# Editing a nanobody against a Methylopila DUF1737 protein

The target was a DUF1737 domain-containing protein from Methylopila.

Target sequence: MKLYRLLTGPDDSAFCKRVSGALSKGWALAGSPSLTYDPVRQTVIAAQAVTKEVPDVEFSDEIKLSDW

Starting nanobody, numbered sequentially along the chain: QVQLQESGGGLVQAGGSLRLSCAASGGDDYYNAMAWFRQAPGKAREFAAGIRLFSGSTDYEDSVKGRFTISRDNAKNTMYLQMNSLKPEDTAVYYCAAFEADEGESIRKERYVDYWGKGTQVTVSS

This is the structural model for those sequences.
């Protein structure tokens, strides 16, 4: 099964740490990052999709993606 | 690993108020959500209130809604639980919890918690 995550957060070092953590667990970048401005919070929001192939696992609502 | 330290528990009469604090320190661990879970004597530990740290959005178990307020002071790395109109049924050990949750993932499930505090006792006498 292929898992998908859209990681989102403020454009800061904590976001980079989050993406690096996912890469270290075997997630792969899926496309280029996107940046947008959030006018309510007056901050830039980054988004990065990542995917991971996990053989012999069926998706369910009980999967916590950040554990994989 | 991040350390979570609860404080502010104690004994209070029914109808009273307490404010719990959970200070986060140490470690480089990533988390973006925090919650309070509580365990009454002889019962399973259950979700009470949670907050997503970036958005500030909150979630409450039905029995505490309107009486408890969760908040976060980002500058102090401290989460609070203001507990008003306390009832004897609120007697429990209250645990601070922290975890990573992607958008749309539940913040209510005990098994999703990555980091736990040691708990603080709250006792509400009638």
């Amino acid at each position: 099964m292929k898992l998908y995550r859209l990681l989102t957060g403020p454009d800061d070092s904590a976001f980079c740490k989050r993406v690096s953590g996912a890469l270290s667990k075997g997630w792969a970048l899926a496309g280029s990052p996107s940046l947008t401005y959030d006018p309510v919070r007056q901050t830039v929001i980054a988004a990065q999709a990542v995917t991971k192939e996990v053989p012999d696992v069926e998706f369910s609502d009980e999967i916590k993606l950040s554990d994989w | 690993q991040v350390q979570l330290q609860e404080s502010g528990g104690g004994l209070v009469q029914a109808g009273g108020s307490l404010r719990l604090s959970c200070a986060a320190s140490g470690g480089d661990d990533y988390y973006n959500a925090m919650a309070w879970f509580r365990q009454a004597p002889g019962k399973a530990r259950e979700f009470a209130a949670g907050i997503r740290l970036f958005s500030g959005s909150t979630d409450y178990e039905d029995s505490v809604k309107g009486r408890f307020t969760i908040s976060r002071d980002n500058a102090k790395n401290t989460m609070y639980l203001q507990m008003n109109s306390l009832k004897p049924e609120d007697t429990a050990v209250y645990y601070c919890a922290a975890f990573e949750a992607d958008e749309g993932e539940s913040i209510r499930k005990e098994r999703y918690v990555d980091y736990w505090g040691k708990g603080t006792q709250v006792t509400v006498s009638s």

All structures and outcomes described here were computed rather than measured, and real binding may differ.

## Round 1: Asp29 to Glu, Lys109 to Arg

Changing Asp29 to Glu and Lys109 to Arg in the binder left predicted binding about the same. Residue 29, in CDR1, only grazed target Lys17 in either form. In CDR3, Arg109 kept the positive charge and the salt bridge to target Glu62. Binder Tyr30 gained contact with target Ala14, but the starting design remained the baseline.

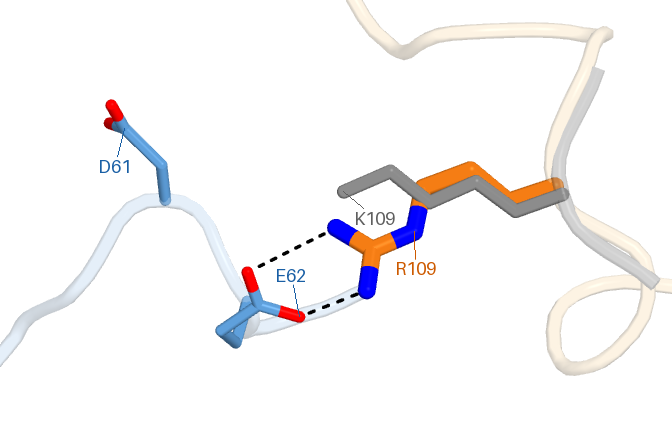
Lys109 to Arg near target Asp61 and Glu62, with the old side chain gray, the new one orange and target residues blue. Here and below, any dashes link polar atoms that lie close in one sampled model; the text counts only contacts that most of the models share.

## Round 2: Phe54 to Lys, Glu100 to Asp

When Phe54 to Lys and Glu100 to Asp were applied, predicted binding fell sharply. In the baseline, Phe54 of CDR2 lay against target Pro10, Arg41, Thr43 and Ile45, while Glu100 of CDR3 formed salt bridges with target Arg5 and Arg18. The variant could not be placed reliably. Lysine plausibly suited that largely nonpolar patch poorly, although the shorter acid may also have contributed.

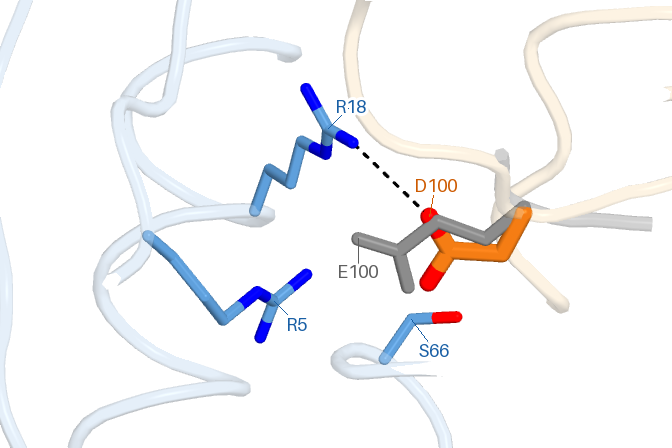
Glu100 to Asp, with target Arg5, Arg18 and Ser66.

## Round 3: Glu100 to Asp, Asp102 to Glu, Glu103 to Asn

For the variant combining Glu100 to Asp, Asp102 to Glu and Glu103 to Asn, modelled binding deteriorated. Asp100 kept its salt bridges but lost backbone hydrogen bonds to target Lys64 and Ser66. Glu102 still paired with target Arg5 and now touched Leu65, but gave up Arg18, and binder Glu105 lost its contacts. New hydrogen bonds, including one from Asn103 to target Thr8, did not compensate, suggesting that the acids' lengths mattered as well as their charge.

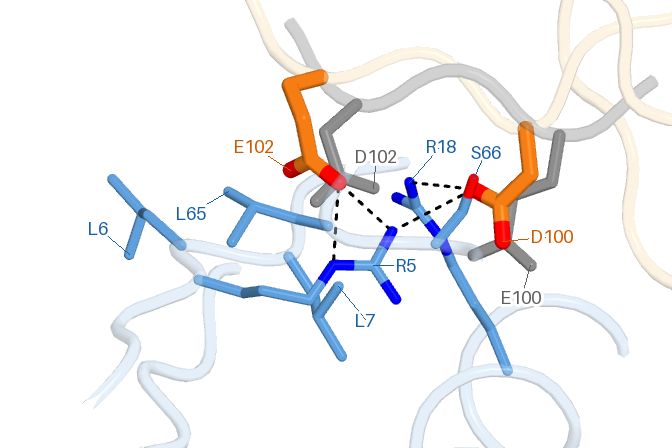
Glu100 to Asp and Asp102 to Glu, with target residues including Arg5, Arg18, Leu65 and Ser66.

## Round 4: Tyr30 to Phe, Ser55 to Gly, Phe99 to Ala

After Tyr30 to Phe, Ser55 to Gly and Phe99 to Ala, the binder was predicted to bind more tightly. Phe30 rested against target Arg18 as tyrosine had, so the hydroxyl appeared dispensable. Binder residues 55 and 99 stayed at the fringes of target Arg41 and Lys64, respectively. These unchanged contacts did not explain the gain. All three edits entered the baseline.

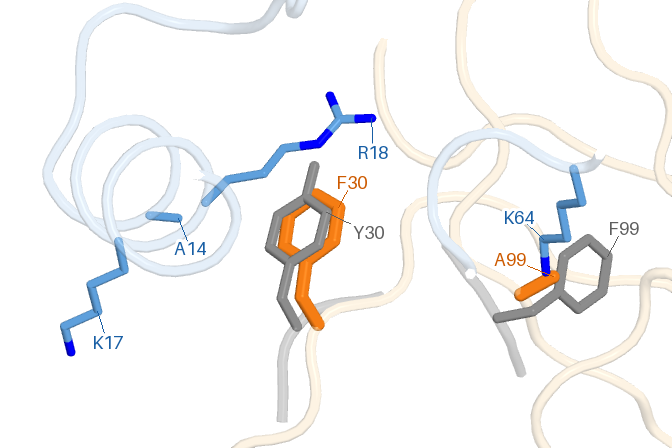
Tyr30 to Phe and Phe99 to Ala, with target Ala14, Lys17, Arg18 and Lys64.

## Round 5: Phe54 to Leu, Lys109 to Leu

In this binder, Phe54 to Leu with Lys109 to Leu reduced predicted binding. Leu54 reached target Pro10 and Arg41 but, unlike the larger ring, missed Thr43 and Ile45. Uncharged Leu109 lost the salt bridge to target Glu62, and binder Arg111 lost its hydrogen bond to that residue's backbone. Either edit could have been responsible.

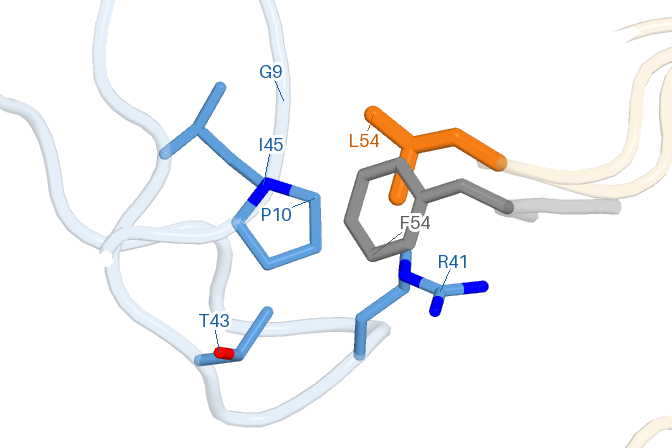
Phe54 to Leu, with target Gly9, Pro10, Arg41, Thr43 and Ile45.

## Round 6: Glu105 to Tyr, Asp114 to Arg

With Glu105 to Tyr and Asp114 to Arg applied to CDR3, computed binding dropped steeply. Glu105 had lain against target Lys64 and hydrogen-bonded to the Leu65 backbone, while Asp114 had formed a salt bridge with Lys64. No dependable complex emerged. Arginine may have turned attraction to Lys64 into repulsion, but its effect was not separated from the tyrosine's.

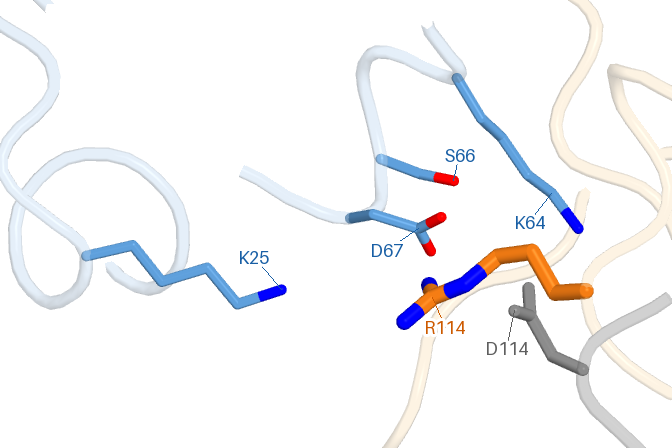
Asp114 to Arg, with target Lys25, Lys64, Ser66 and Asp67.

## Round 7: Phe54 to Leu, Asp102 to Tyr, Asp114 to Gln

For the variant carrying Phe54 to Leu, Asp102 to Tyr and Asp114 to Gln, expected binding deteriorated greatly. Its position on the target was uncertain. Besides shrinking residue 54, the edits removed the charges that had paired Asp102 with target Arg5 and Arg18, and Asp114 with target Lys64, probably weakening several anchors at once.

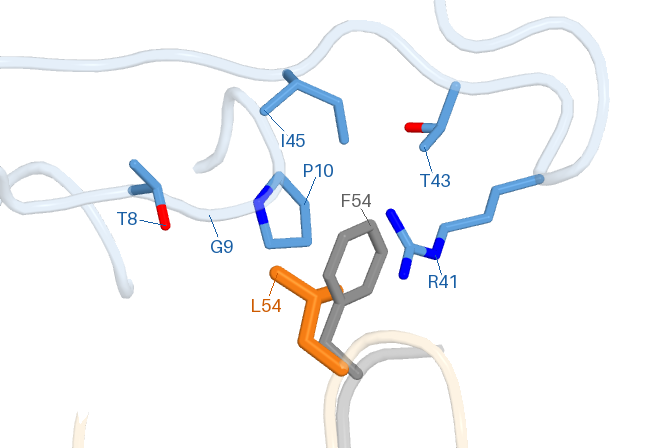
Phe54 to Leu, laid onto the baseline's pose, with target residues including Pro10, Arg41, Thr43 and Ile45.

## Round 8: Phe30 to Asp, Phe54 to Ile, Glu105 to Leu

After Phe30 to Asp, Phe54 to Ile and Glu105 to Leu, the binder was expected to bind far more loosely. The new contacts could not be established. Losing the rings that had covered target Arg18 and the patch around target Pro10 was a plausible cause, as was disturbing Glu105 beside target Lys64 and Leu65.

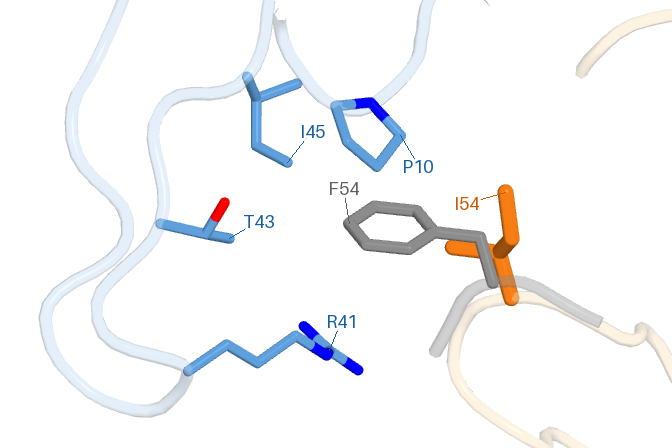
Phe54 to Ile, with target Pro10, Arg41, Thr43 and Ile45.

## Round 9: Glu100 to Gln, Glu103 to His

Changing Glu100 to Gln and Glu103 to His greatly reduced predicted binding. No reliable arrangement was found for the complex. Glutamine resembles glutamate in size but cannot form its salt bridges with target Arg5 and Arg18. Because Glu103 had only brushed target Thr8, the lost charge at position 100 was the likelier cause.

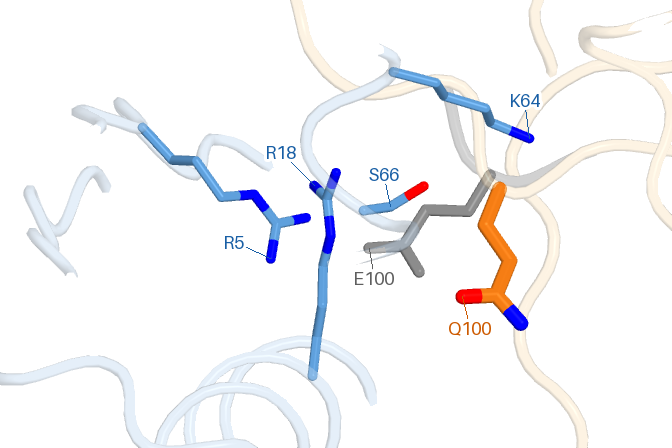
Glu100 to Gln, laid onto the baseline's pose, with target Arg5, Arg18, Lys64 and Ser66.

## Round 10: Asn32 to Gln, Arg111 to Ala

When Asn32 to Gln and Arg111 to Ala were introduced, modelled binding went down sharply. Asn32, in CDR1, had scarcely met target Arg18, whereas Arg111 had held target Glu62 through packing, a salt bridge and a hydrogen bond to its backbone. The variant's placement was unresolved, but alanine lacks the reach and charge for that role, which probably accounted for much of the loss.

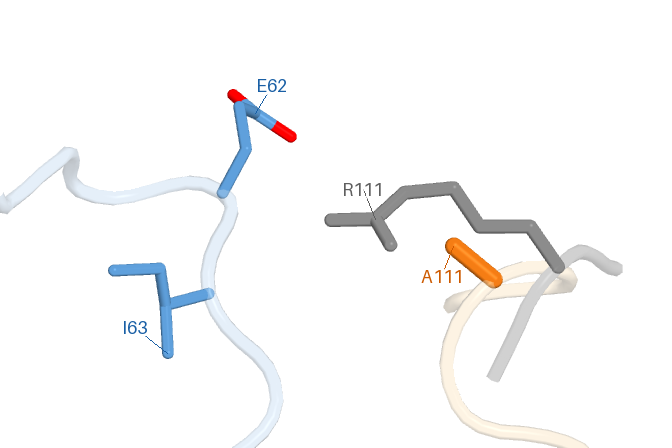
Arg111 to Ala, with target Glu62 and Ile63.

## Round 11: Glu100 to Asp, Asp114 to Pro

For the variant with Glu100 to Asp and Asp114 to Pro, predicted binding worsened severely. It had no well-defined position on the target. Proline removed the charge facing target Lys64 and may have distorted CDR3, while the shorter Asp100 may have disturbed backbone bonding to target Lys64 and Ser66, as suggested by round 3.

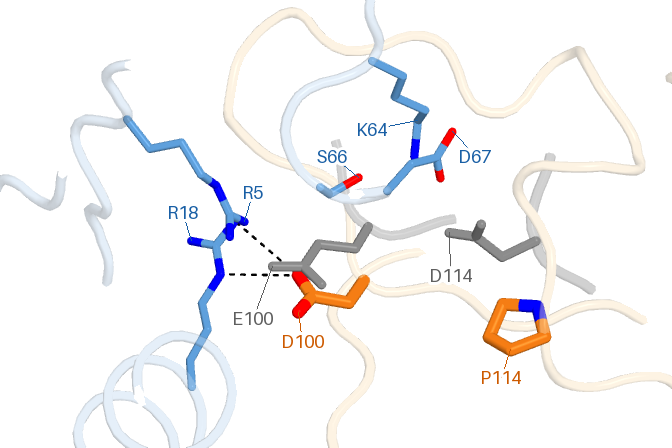
Glu100 to Asp and Asp114 to Pro, with target Arg5, Arg18, Lys64, Ser66 and Asp67.

## Round 12: Ala99 to Gly, Asp114 to Lys

After Ala99 to Gly and Asp114 to Lys, much looser binding was predicted. The complex was too uncertain to assign contacts. Asp114 had sat near the like-charged target Asp67, yet a positive replacement again brought no evident benefit, suggesting that pairing with target Lys64 mattered more. Ala99 had made little contact, although glycine could have loosened the loop.

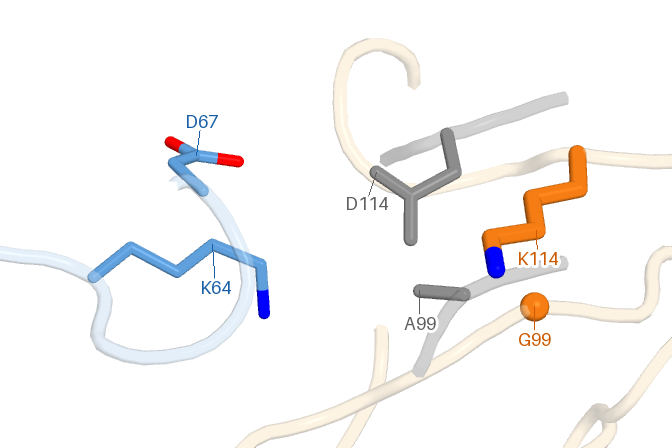
Asp114 to Lys and Ala99 to Gly, with target Lys64 and Asp67.

## Round 13: Ala99 to Leu, Tyr112 to Phe

In this binder, Ala99 to Leu with Tyr112 to Phe boosted predicted binding. Phe112 gave up tyrosine's hydrogen bond to the target Glu62 backbone but lay along Glu62, Ile63 and Lys64, keeping its backbone bond to Lys64. Leu99 remained peripheral. Binder Lys109 gained a hydrogen bond to the target Asp61 backbone, while binder Glu100 and Glu105 lost some contact. Broader packing by the ring may have outweighed those losses. Both edits joined the baseline.

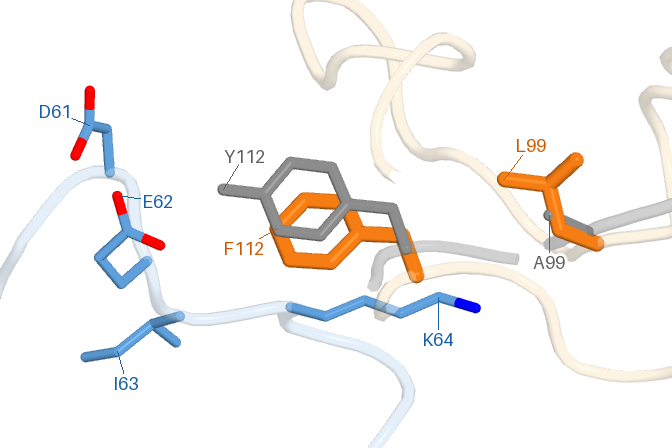
Tyr112 to Phe and Ala99 to Leu, with target Asp61, Glu62, Ile63 and Lys64.

## Round 14: Phe54 to Trp, Lys109 to Gly, Phe112 to Tyr

Once Phe54 to Trp, Lys109 to Gly and Phe112 to Tyr were applied, expected binding fell steeply. The bulkier Trp54 gained target Gly9 but lost Thr43. Gly109 no longer held target Asp61 or Glu62, and Tyr112 packed only against target Lys64. Binder Asp114 also lost its salt bridge, so a weakened CDR3 grip may have mattered as much as the larger ring.

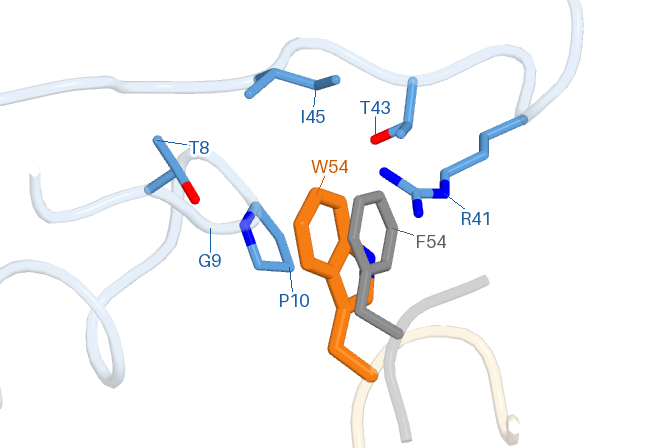
Phe54 to Trp, with target Thr8, Gly9, Pro10, Arg41, Thr43 and Ile45.

## Round 15: Gly55 to Glu, Ala101 to Tyr

For the variant with Gly55 to Glu and Ala101 to Tyr, computed binding improved. Tyr101 hydrogen-bonded through its backbone to target Arg18, which alanine had only skimmed. Glu55 hardly contacted target Arg41 despite their opposite charges. Binder Phe30 and Asp102 gained packing against target Ala14 and Leu65, respectively, suggesting that the loops had settled more closely. Both edits were carried forward.

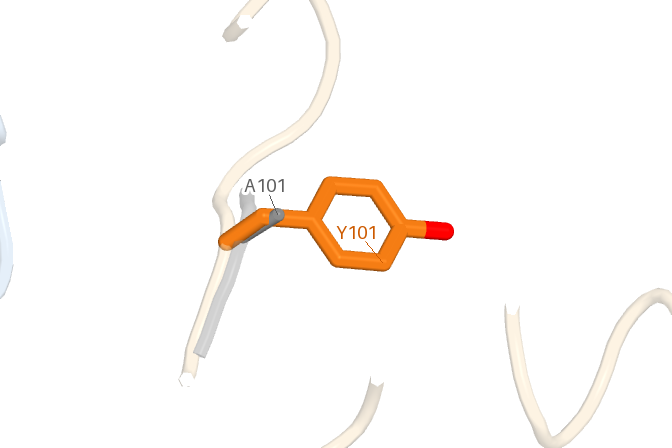
Ala101 to Tyr, with no target residue near enough to be drawn.

## Round 16: Glu55 to Thr, Phe112 to Asn

After Glu55 to Thr and Phe112 to Asn, the binder was predicted to bind more loosely. Thr55 gained packing against target Arg41. The smaller, polar Asn112 kept its contacts with target Lys64 but no longer covered Glu62. Binder Lys109 lost its bond to target Asp61, and binder Asp102 its contact with target Leu65. The missing ring was a plausible cause, and the baseline was kept.

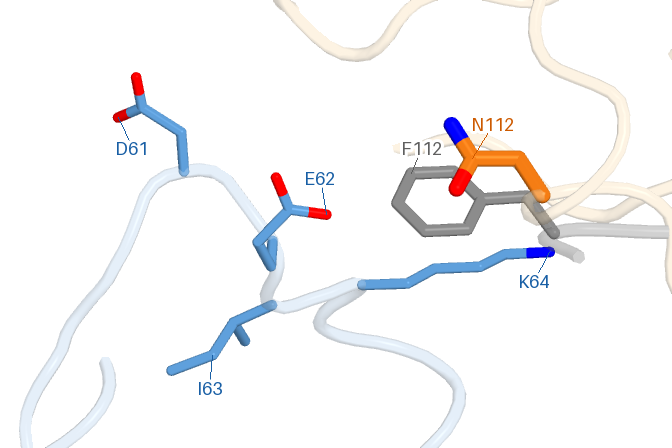
Phe112 to Asn, with target Asp61, Glu62, Ile63 and Lys64.

## The final design and the target's preferences

The best design came from round 15, with a confidently modelled interface and far better predicted binding than the start. Its net edits were Tyr30 to Phe, Ser55 to Glu, Phe99 to Leu, Ala101 to Tyr and Tyr112 to Phe.

Final sequence: QVQLQESGGGLVQAGGSLRLSCAASGGDDFYNAMAWFRQAPGKAREFAAGIRLFEGSTDYEDSVKGRFTISRDNAKNTMYLQMNSLKPEDTAVYYCAALEYDEGESIRKERFVDYWGKGTQVTVSS

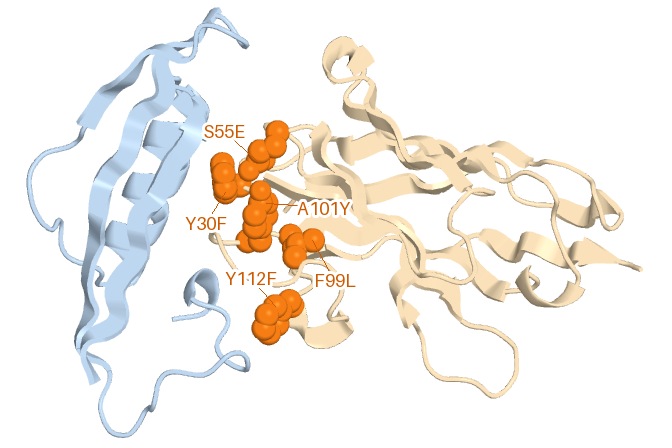
The final complex, with the target pale blue, the binder pale orange and side chains that differ from the start as orange spheres.

Because edits were always combined, preferences at single positions remained inferences. The predictions favored a CDR3 that matched the target's charges: Glu100 and Asp102 against target Arg5 and Arg18, Asp114 against target Lys64, and Arg111 with lysine or arginine at 109 against target Glu62. They also favored phenylalanine at binder position 54 on target Pro10, Arg41, Thr43 and Ile45, at 30 on target Ala14 and Arg18, and at 112 along target Glu62 and Lys64. Hydrogen bonds from binder Asp28, Tyr101 and Glu105 completed the interface.

Every predicted gain included edits at lightly contacting binder positions (55, 99 or 101) and left the charged anchors intact. The predictions argued against neutralizing or reversing those anchors, swapping the acid lengths at 100 and 102, replacing Phe54 even with another hydrophobic residue, or trading the rings at 30 and 112 for small polar side chains.